# Mutating a nanobody against a single-stranded DNA-binding protein

The target is a single-stranded DNA-binding protein from Bacteroidota.

Target sequence: MEIIGRVTKDAQVRKLKDGRELVAFSIAINDHYKTKSGEKREETTYINCSYWVNVKAAELIRKGGIVSLFGRIGLNAYKSMDGDFHAHLTFHVNAFKVIAQQKKGTAKEYQPVSAGADNDDLPF

Starting nanobody, numbered sequentially rather than by an antibody scheme: QVQLVESGGGLVQAGGSLRLSCAASGSLSSNNISGWYRQAPGKQRELVAAISSSNSKYYADSVKGRFTLSRDNAKNTVYLQMNSLKPEDTAVYYCNVFGVTDYWGQGTQVTVSS

A model of the two together, with the target as the first chain:
């Protein structure tokens, strides 16, 4: 499965108790359409992403960047102590490309960037 | 080798419409991202819109609601429908396909007069 979205915050490296490391980030997917009455509508979907192959990917996945993600979508649902239901879309990233950067700085000039071989990824 | 051929550019008055086409000759990988970039004089090239093989789409904020991407898999062609054009949309538009190998078109000029 392949999705495209805007990175909402700089990616973070997270360490698990078992010593494994992952790159955690979120994307926003904006969708727009017209109703039968011609009313324009916009919906935003947020997805929590994990990338396990190379923690240096966090240096490439920055707020405002546009990424294409290859991987598997999932859902994390739970009930809080207050009785409220919460659900978060998840995406296990096997491979990614940074297809645009929105901020200028020490980042490379806009070019598509491929990273990671997905054959060695752990399924999480 | 894959070649990308853009067409549909030209001169149009503000508020008008154009439809850009990007036809690929040859075989594309099944996992690809097709997109349109543009570069105005004196500016950096920017991503305008992109579509995945899974039909996931992205639009730059400056074109949302005005531009529409579509794909014709039978013709191996990606279209950019550009409506409500503004002088700010004047640029050379490049189609691009990202996959195992990245391919770029030669570009097509879009000029929007006020």
């Amino acid at each position: 499965m392949e999705i495209i979205g805007r990175v909402t915050k700089d990616a973070q490296v997270r360490k698990l108790k078992d010593g494994r490391e992952l790159v955690a980030f979120s994307i926003a997917i904006n969708d727009h359409y017209k109703t039968k009455s011609g009313e324009k509508r916009e919906e935003t979907t947020y997805i929590n992403c994990s990338y396990w192959v190379n923690v240096k990917a966090a240096e490439l996945i920055r707020k405002g960047g546009i990424v294409s993600l290859f991987g598997r979508i999932g859902l994390n649902a739970y009930k809080s102590m207050d009785g409220d239901f919460h659900a978060h879309l998840t995406f296990h990233v096997n491979a990614f490309k940074v297809i645009a950067q929105q901020k200028k700085g020490t980042a490379k000039e806009y070019q598509p960037v491929s990273a990671g071989a997905d054959n060695d990824d752990l399924p999480f | 080798q894959v070649q990308l051929v853009e067409s549909g550019g030209g001169l149009v008055q503000a508020g008008g419409s154009l439809r850009l086409s990007c036809a690929a000759s040859g075989s594309l990988s099944s996992n690809n991202i097709s997109g349109w970039y543009r570069q105005a004089p004196g500016k950096q090239r920017e991503l305008v819109a992109a579509i995945s093989s899974s039909n996931s789409k992205y639009y730059a904020d400056s074109v949302k609601g005005r531009f529409t991407l579509s794909r014709d898999n039978a013709k191996n062609t990606v279209y950019l429908q550009m409506n409500s054009l503004k002088p700010e949309d004047t640029a050379v538009y490049y189609c691009n396909v990202f996959g195992v190998t990245d391919y770029w078109g030669q570009g097509t000029q879009v000029t929007v007069s006020s």

The structures and binding effects described here, however plausible, are computed predictions and not measurements.

## Step 1: S56->T + F98->D

The starting nanobody is our first template, the design each variant is compared with. Its S56, in the CDR2 loop, touches target I3 and hydrogen-bonds to the backbone of I4. Its F98, in CDR3, rests against target K97 and I99.

Introducing S56->T + F98->D decreases predicted affinity, so the template stays. The variant has no reliable placement on the target. Replacing a nonpolar ring with a charge beside I99 may be costly, but the two mutations cannot be judged separately.

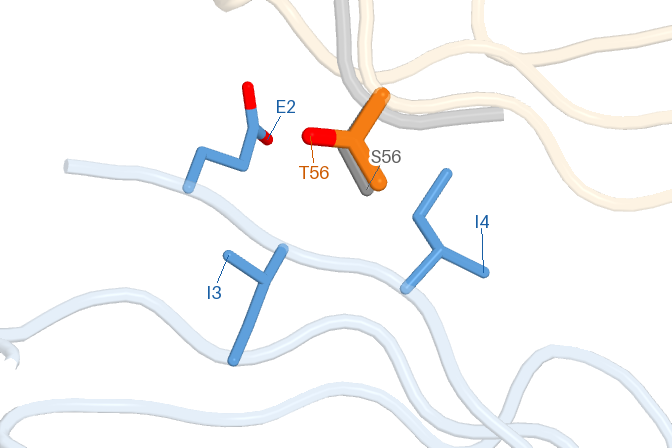
S56->T near target E2, I3 and I4, with the old side chain gray, the new one orange and target residues blue. Throughout, dashed lines are the polar contacts of just the one model drawn; the description keeps to bonds found in a majority of the models.

## Step 2: Y58->D

Binder Y58, in CDR2, lays its ring against target I4 and I66.

The Y58->D variant, modelled with the target, is seemingly a weaker binder and is dropped. Its position is uncertain, but a short, charged aspartate is probably a poor cover for two isoleucines.

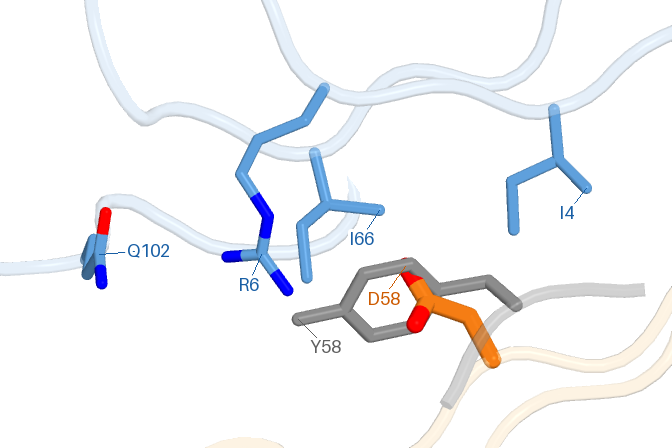
Y58->D with target I4, R6, I66 and Q102.

## Step 3: S56->L

Binder S56 now changes alone, at its contact with target I3 and the I4 backbone.

Owing to S56->L, the complex is predicted to weaken, and the template keeps serine. No dependable pose emerges. Leucine has no hydroxyl for hydrogen bonding, and whatever packing it offers apparently does not make up the difference.

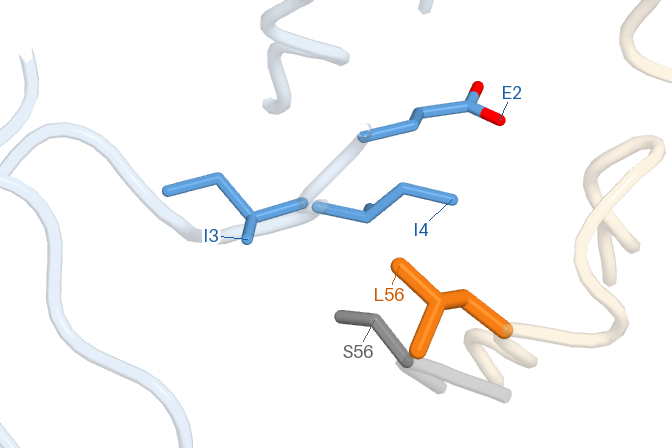
S56->L beside target E2, I3 and I4.

## Step 4: S54->K

In CDR2, binder S54 sits against target E2 and hydrogen-bonds to its backbone.

Predicted affinity for the S54->K variant goes down, and it is set aside without a settled pose. Lysine beside glutamate looks attractive on paper, but a close hydrogen bond to the backbone probably depends on serine's short reach.

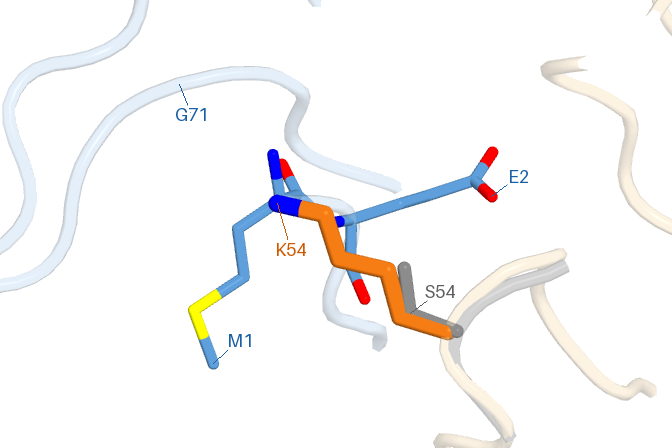
S54->K with target M1, E2 and G71.

## Step 5: S54->R + Y59->N

Arginine replaces binder S54 at target E2, while asparagine replaces binder Y59, a CDR2 residue with no lasting target contact.

Introducing the pair lowers computed affinity, and neither is kept. The new contacts cannot be assigned reliably. The result echoes lysine at position 54, although losing Y59 could also disturb the nanobody itself.

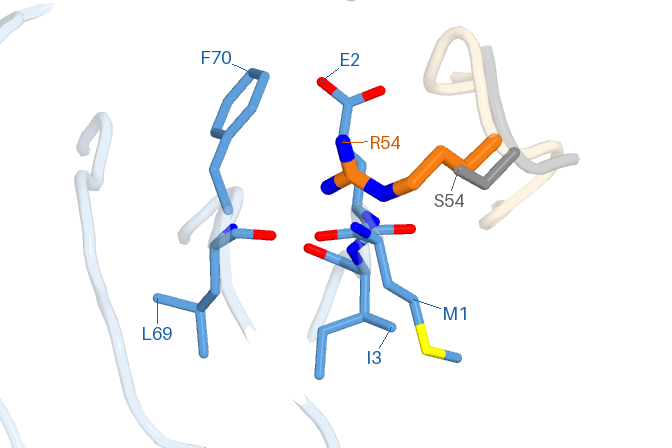
S54->R among target M1, E2, I3, L69 and F70.

## Step 6: I51->V + N96->R

Binder I51, in CDR2, only grazes target I4. Binder N96, in CDR3, makes no consistent contact.

Modelled in the complex, the I51->V + N96->R variant appears to bind more strongly and becomes the template. V51 still grazes I4, and R96 just reaches target I99. The nanobody shifts, losing the contacts of its N31 with target F70 and its I33 with target I4, along with the salt bridge from its D102 to target K97. These contacts do not explain the gain, and this step cannot credit either mutation alone.

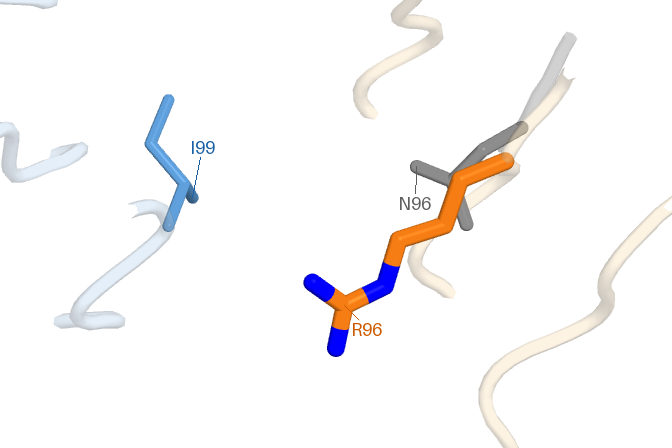
N96->R near target I99.

## Step 7: F98->R

In the new template, binder F98 still lies against target K97 and I99.

With F98->R, the complex is expected to weaken greatly, so phenylalanine stays. No clear binding arrangement is found. Arginine would bring a positive charge toward K97 and remove a ring suited to I99, and either could hurt.

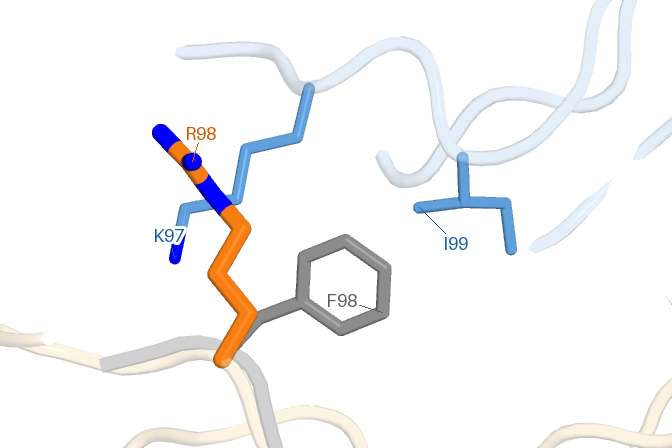
F98->R beside target K97 and I99.

## Step 8: S52->Y

Binder S52, in CDR2, nestles against target E2 and I4.

Predicted affinity for the S52->Y variant falls sharply, and it is discarded. The model cannot place it with confidence. A likely reason is that a space fitted to serine has no room for an aromatic ring.

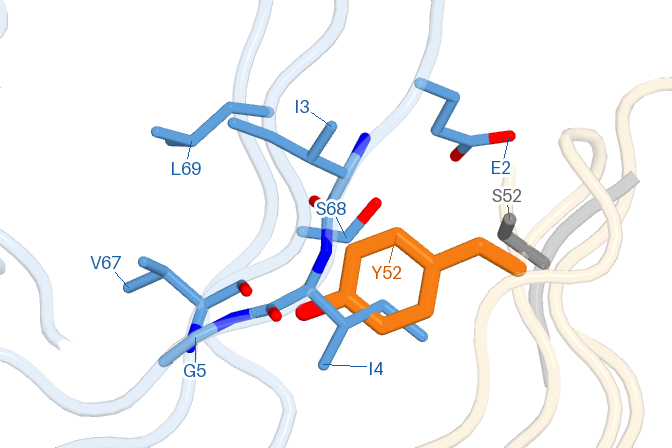
S52->Y with target E2 to G5 and V67 to L69.

## Step 9: S52->E

The same binder serine, next to target E2 and I4, now becomes glutamate.

Introducing S52->E greatly decreases predicted affinity, leaving the template unchanged. Again the pose is unresolved. Extra bulk may be the shared problem, compounded here by a negative charge near E2.

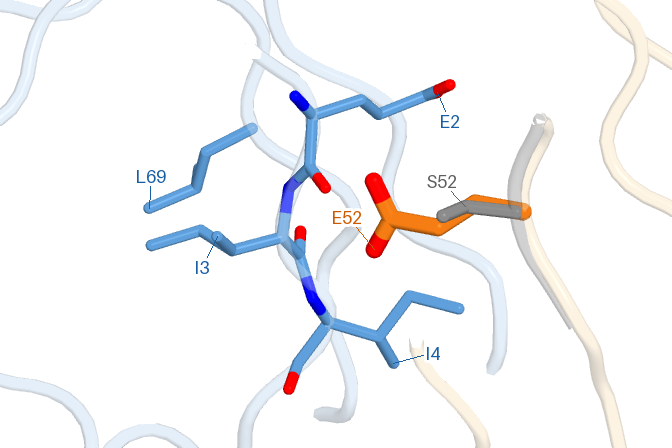
S52->E with target E2, I3, I4 and L69.

## Step 10: Y58->L

Leucine takes the place of binder Y58, which covers target I4 and I66.

The modelled Y58->L variant is seemingly a much weaker binder and is not retained. It has no trustworthy pose to inspect. Since leucine is nonpolar, hydrophobicity alone seems insufficient, and tyrosine's length, flat face or hydroxyl may matter.

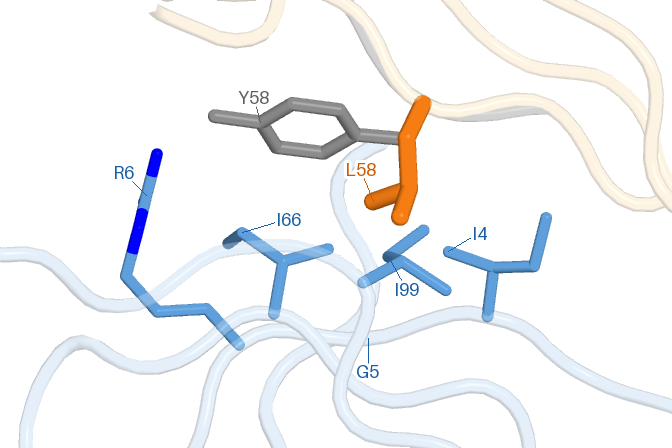
Y58->L among target I4, G5, R6, I66 and I99.

## Step 11: I33->D + G99->Y

Binder I33, in CDR1, contacts target E2 and S68. Binder G99, in CDR3, brushes target K97.

Owing to these two mutations, the computed complex weakens, and both are dropped. D33 hydrogen-bonds to S68 but sits close to the similarly charged E2, while Y99 leans on target E2 and F70. Repulsion may outweigh the new contacts, though the tyrosine's own effect is unknown.

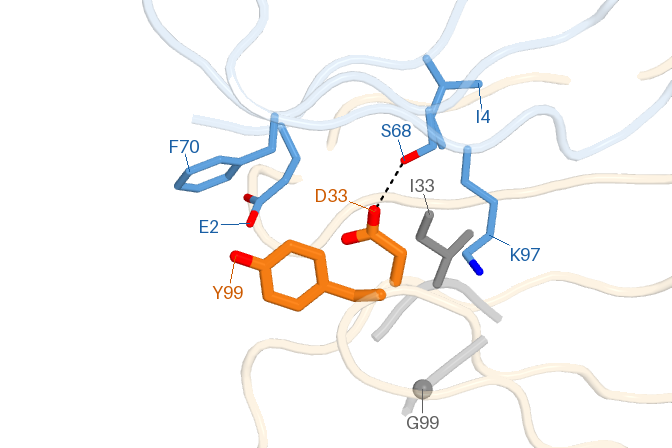
I33->D + G99->Y with target E2, I4, S68, F70 and K97.

## Step 12: Y58->W

Binder Y58, over target I4 and I66, is exchanged for another aromatic residue.

Predicted affinity for Y58->W drops steeply, so tyrosine remains. The variant finds no convincing placement. Taken with aspartate and leucine, tryptophan suggests that this surface favors tyrosine's particular shape and chemistry.

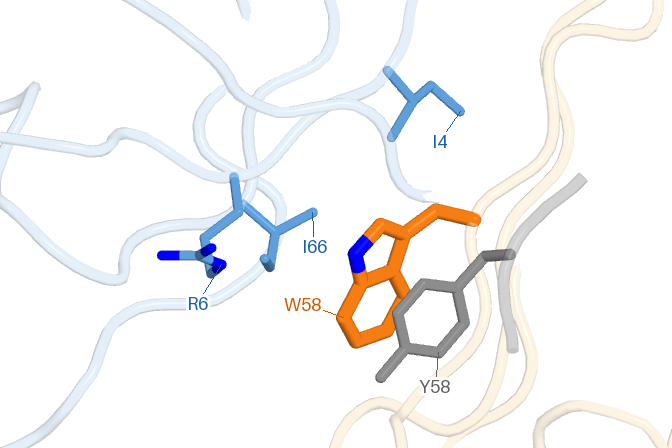
Y58->W beside target I4, R6 and I66.

## Step 13: S54->R + F98->W

Both side chains grow: binder S54 at target E2 and its backbone, and binder F98 at target K97 and I99.

Introducing S54->R + F98->W strongly reduces expected affinity, and the template stands. No reliable geometry is available. Because S54->R also belongs to an earlier unfavorable pair, we cannot tell whether tryptophan alone would be tolerated.

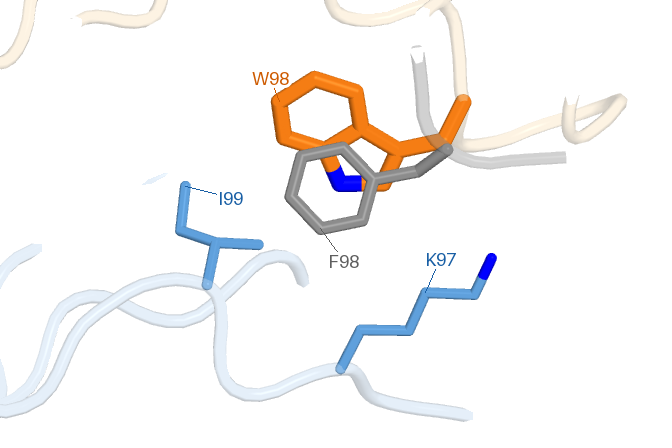
F98->W beside target K97 and I99.

## Step 14: S56->F

Binder S56, touching target I3 and hydrogen-bonded to the I4 backbone, becomes phenylalanine.

The S56->F variant, modelled with the target, is seemingly a stronger binder and is the new template. F56 gives up the hydrogen bond and lies against target M1 and I3. Elsewhere, binder Y58 gains a hydrogen bond to target R6, and binder F98 loses touch with target I99. A broad ring may cover this nonpolar patch well enough to repay the lost bond, as leucine apparently does not in step 3.

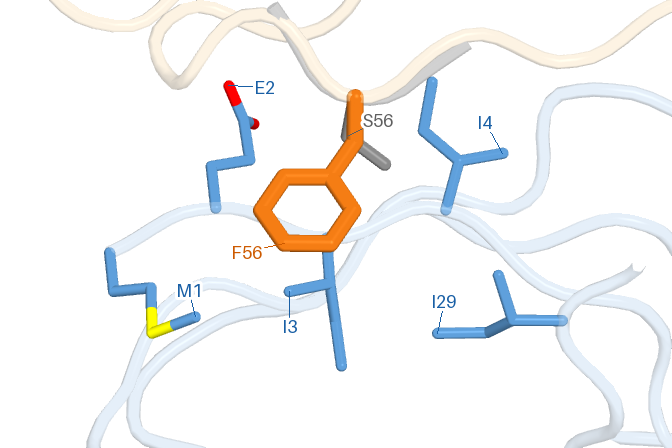
S56->F among target M1, E2, I3, I4 and I29.

## Step 15: R96->L

Binder R96, carried since step 6, makes only glancing contact with target I99.

With R96->L, the predicted complex weakens markedly, so arginine is kept. L96 has no persistent target contact. Binder S53 loses its backbone hydrogen bond to target E2, S54 its packing on E2, and Y58 its packing on target I4. In exchange, binder N32, F56 and D102 gain contacts with target E2, I29 and K97, respectively. Arginine may support the interface indirectly, since its own contact hardly explains so large an effect.

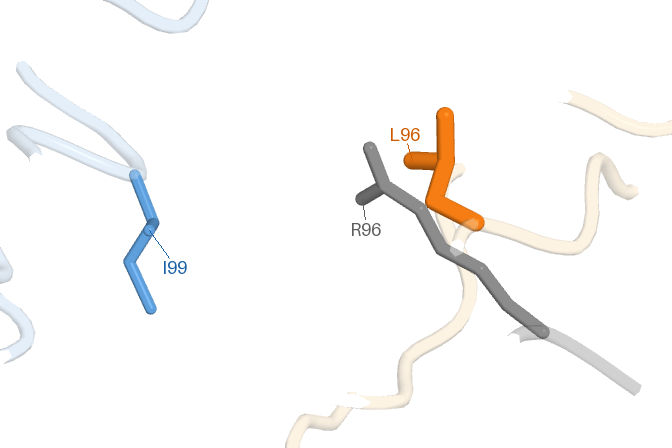
R96->L near target I99.

## Step 16: I33->L

In the current template, binder I33 touches target E2, I4, S68 and I99.

Predicted affinity for the I33->L variant goes up, and it becomes the template. L33 retains only I4 and S68, but binder F56 now reaches target I29, and binder F98 regains target I99. Moving the side chain's branch point preserves its size and nonpolar character, and may let other residues settle more snugly.

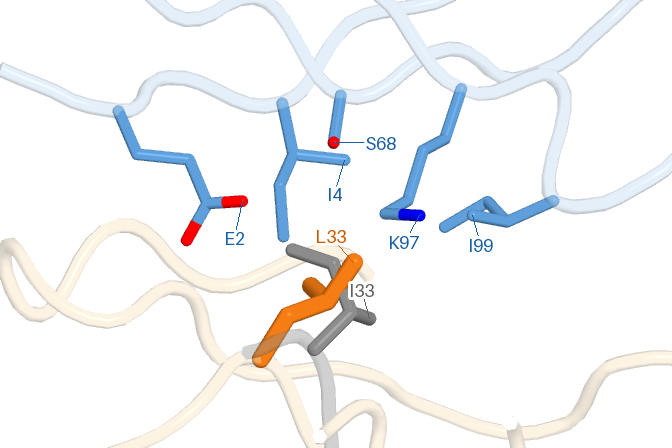
I33->L with target E2, I4, S68, K97 and I99.

## Step 17: L33->H + S54->I

Binder L33 rests on target I4 and S68, while binder S54 still contacts target E2 and bonds to its backbone.

Introducing L33->H + S54->I greatly lowers predicted affinity, and neither is carried forward. The pose is indeterminate. Histidine adds polarity beside I4, and isoleucine replaces a small hydrogen-bonding side chain, so either or both could be responsible.

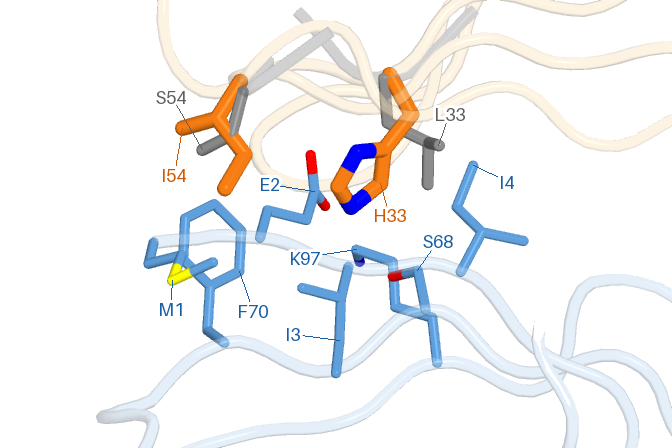
L33->H + S54->I with target M1 to I4, S68, F70 and K97.

## Step 18: S52->G

Binder S52 touches target E2 and I4 and, in this template, hydrogen-bonds to the E2 backbone. Glycine removes its side chain.

The modelled S52->G variant appears to bind far more weakly, so serine stays. G52 scarcely reaches either residue, and the nanobody moves. Binder L33 loses target I4, binder S54 loses its packing on E2, and binder F56 trades target M1 for I4. With larger and smaller replacements both disfavored, serine seems to supply a close fit that helps position CDR2.

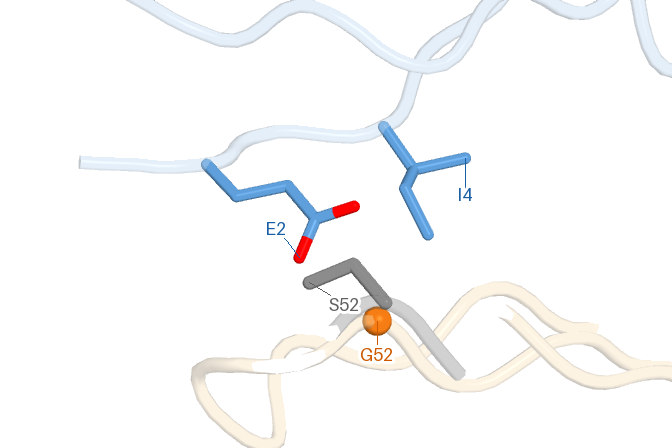
S52->G beside target E2 and I4.

## Step 19: F56->L

Binder F56 spans target M1, I3 and I29, and leucine offers a different nonpolar shape.

Owing to F56->L, the complex is predicted to weaken substantially, and phenylalanine is retained. In a shifted pose, L56 touches target E2, I3 and I4 but misses M1 and I29. Binder L33 leaves target I4 and S68 for I99, and binder S52 bonds to the side chain of E2 instead of its backbone. The ring's reach probably helps hold the whole interface in register.

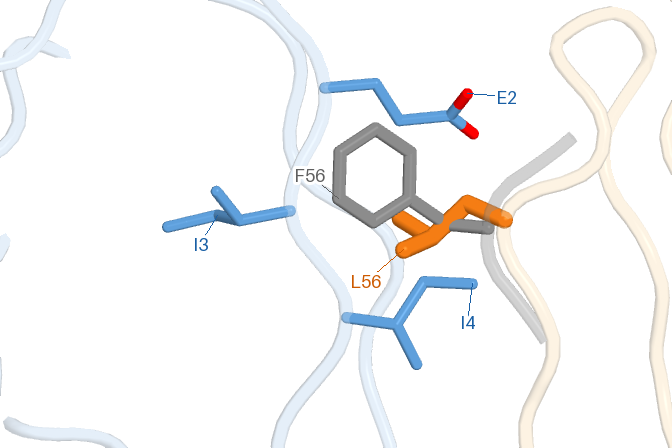
F56->L beside target E2, I3 and I4.

## The final design: I33->L + I51->V + S56->F + N96->R

The best design is the template from step 16: QVQLVESGGGLVQAGGSLRLSCAASGSLSSNNLSGWYRQAPGKQRELVAAVSSSNFKYYADSVKGRFTLSRDNAKNTVYLQMNSLKPEDTAVYYCRVFGVTDYWGQGTQVTVSS

It is predicted to bind far better than the starting nanobody, and its interface is modelled with confidence.

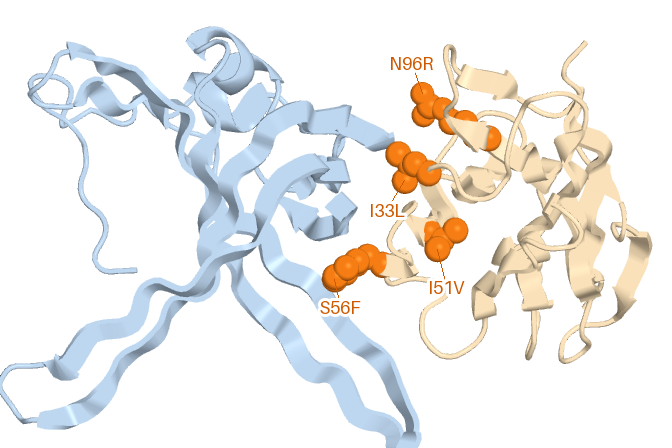
The whole final complex, with the target pale blue, the binder pale orange and the side chains of I33->L + I51->V + S56->F + N96->R as orange spheres.

## What this target wants from a binder

The predictions favor a CDR2 that fits closely along the target's first few residues. Small hydroxyl-bearing side chains suit target E2: binder S52 and S54 hydrogen-bond to its backbone, and S53 to its side chain. Aromatic rings suit the nonpolar patches nearby, with binder F56 on target M1, I3 and I29, and binder Y58 on target I4 and I66.

Outside CDR2, they favor leucine at binder position 33, against target I4 and S68, and phenylalanine at 98, against target K97 and I99. Arginine is strongly preferred to leucine at 96 despite little direct contact, while V51 is never tested alone. The framework also contributes, though no step probes it. Its Y37 bonds to the backbone of target I99, L47 covers target I66, I99 and A100, Q44 meets target K103, and K64 touches target H32 and forms a salt bridge with E42.

The predictions argue against enlarging or removing the side chain at binder position 52, placing long basic residues at 54, and using leucine at 56 or 58. Aspartate and tryptophan are also disfavored at 58, as is charge at 98. Polar residues at 33 look unpromising, though that evidence comes only from paired mutations. Throughout, a side chain appears to need a fitting shape as well as suitable charge or hydrophobicity.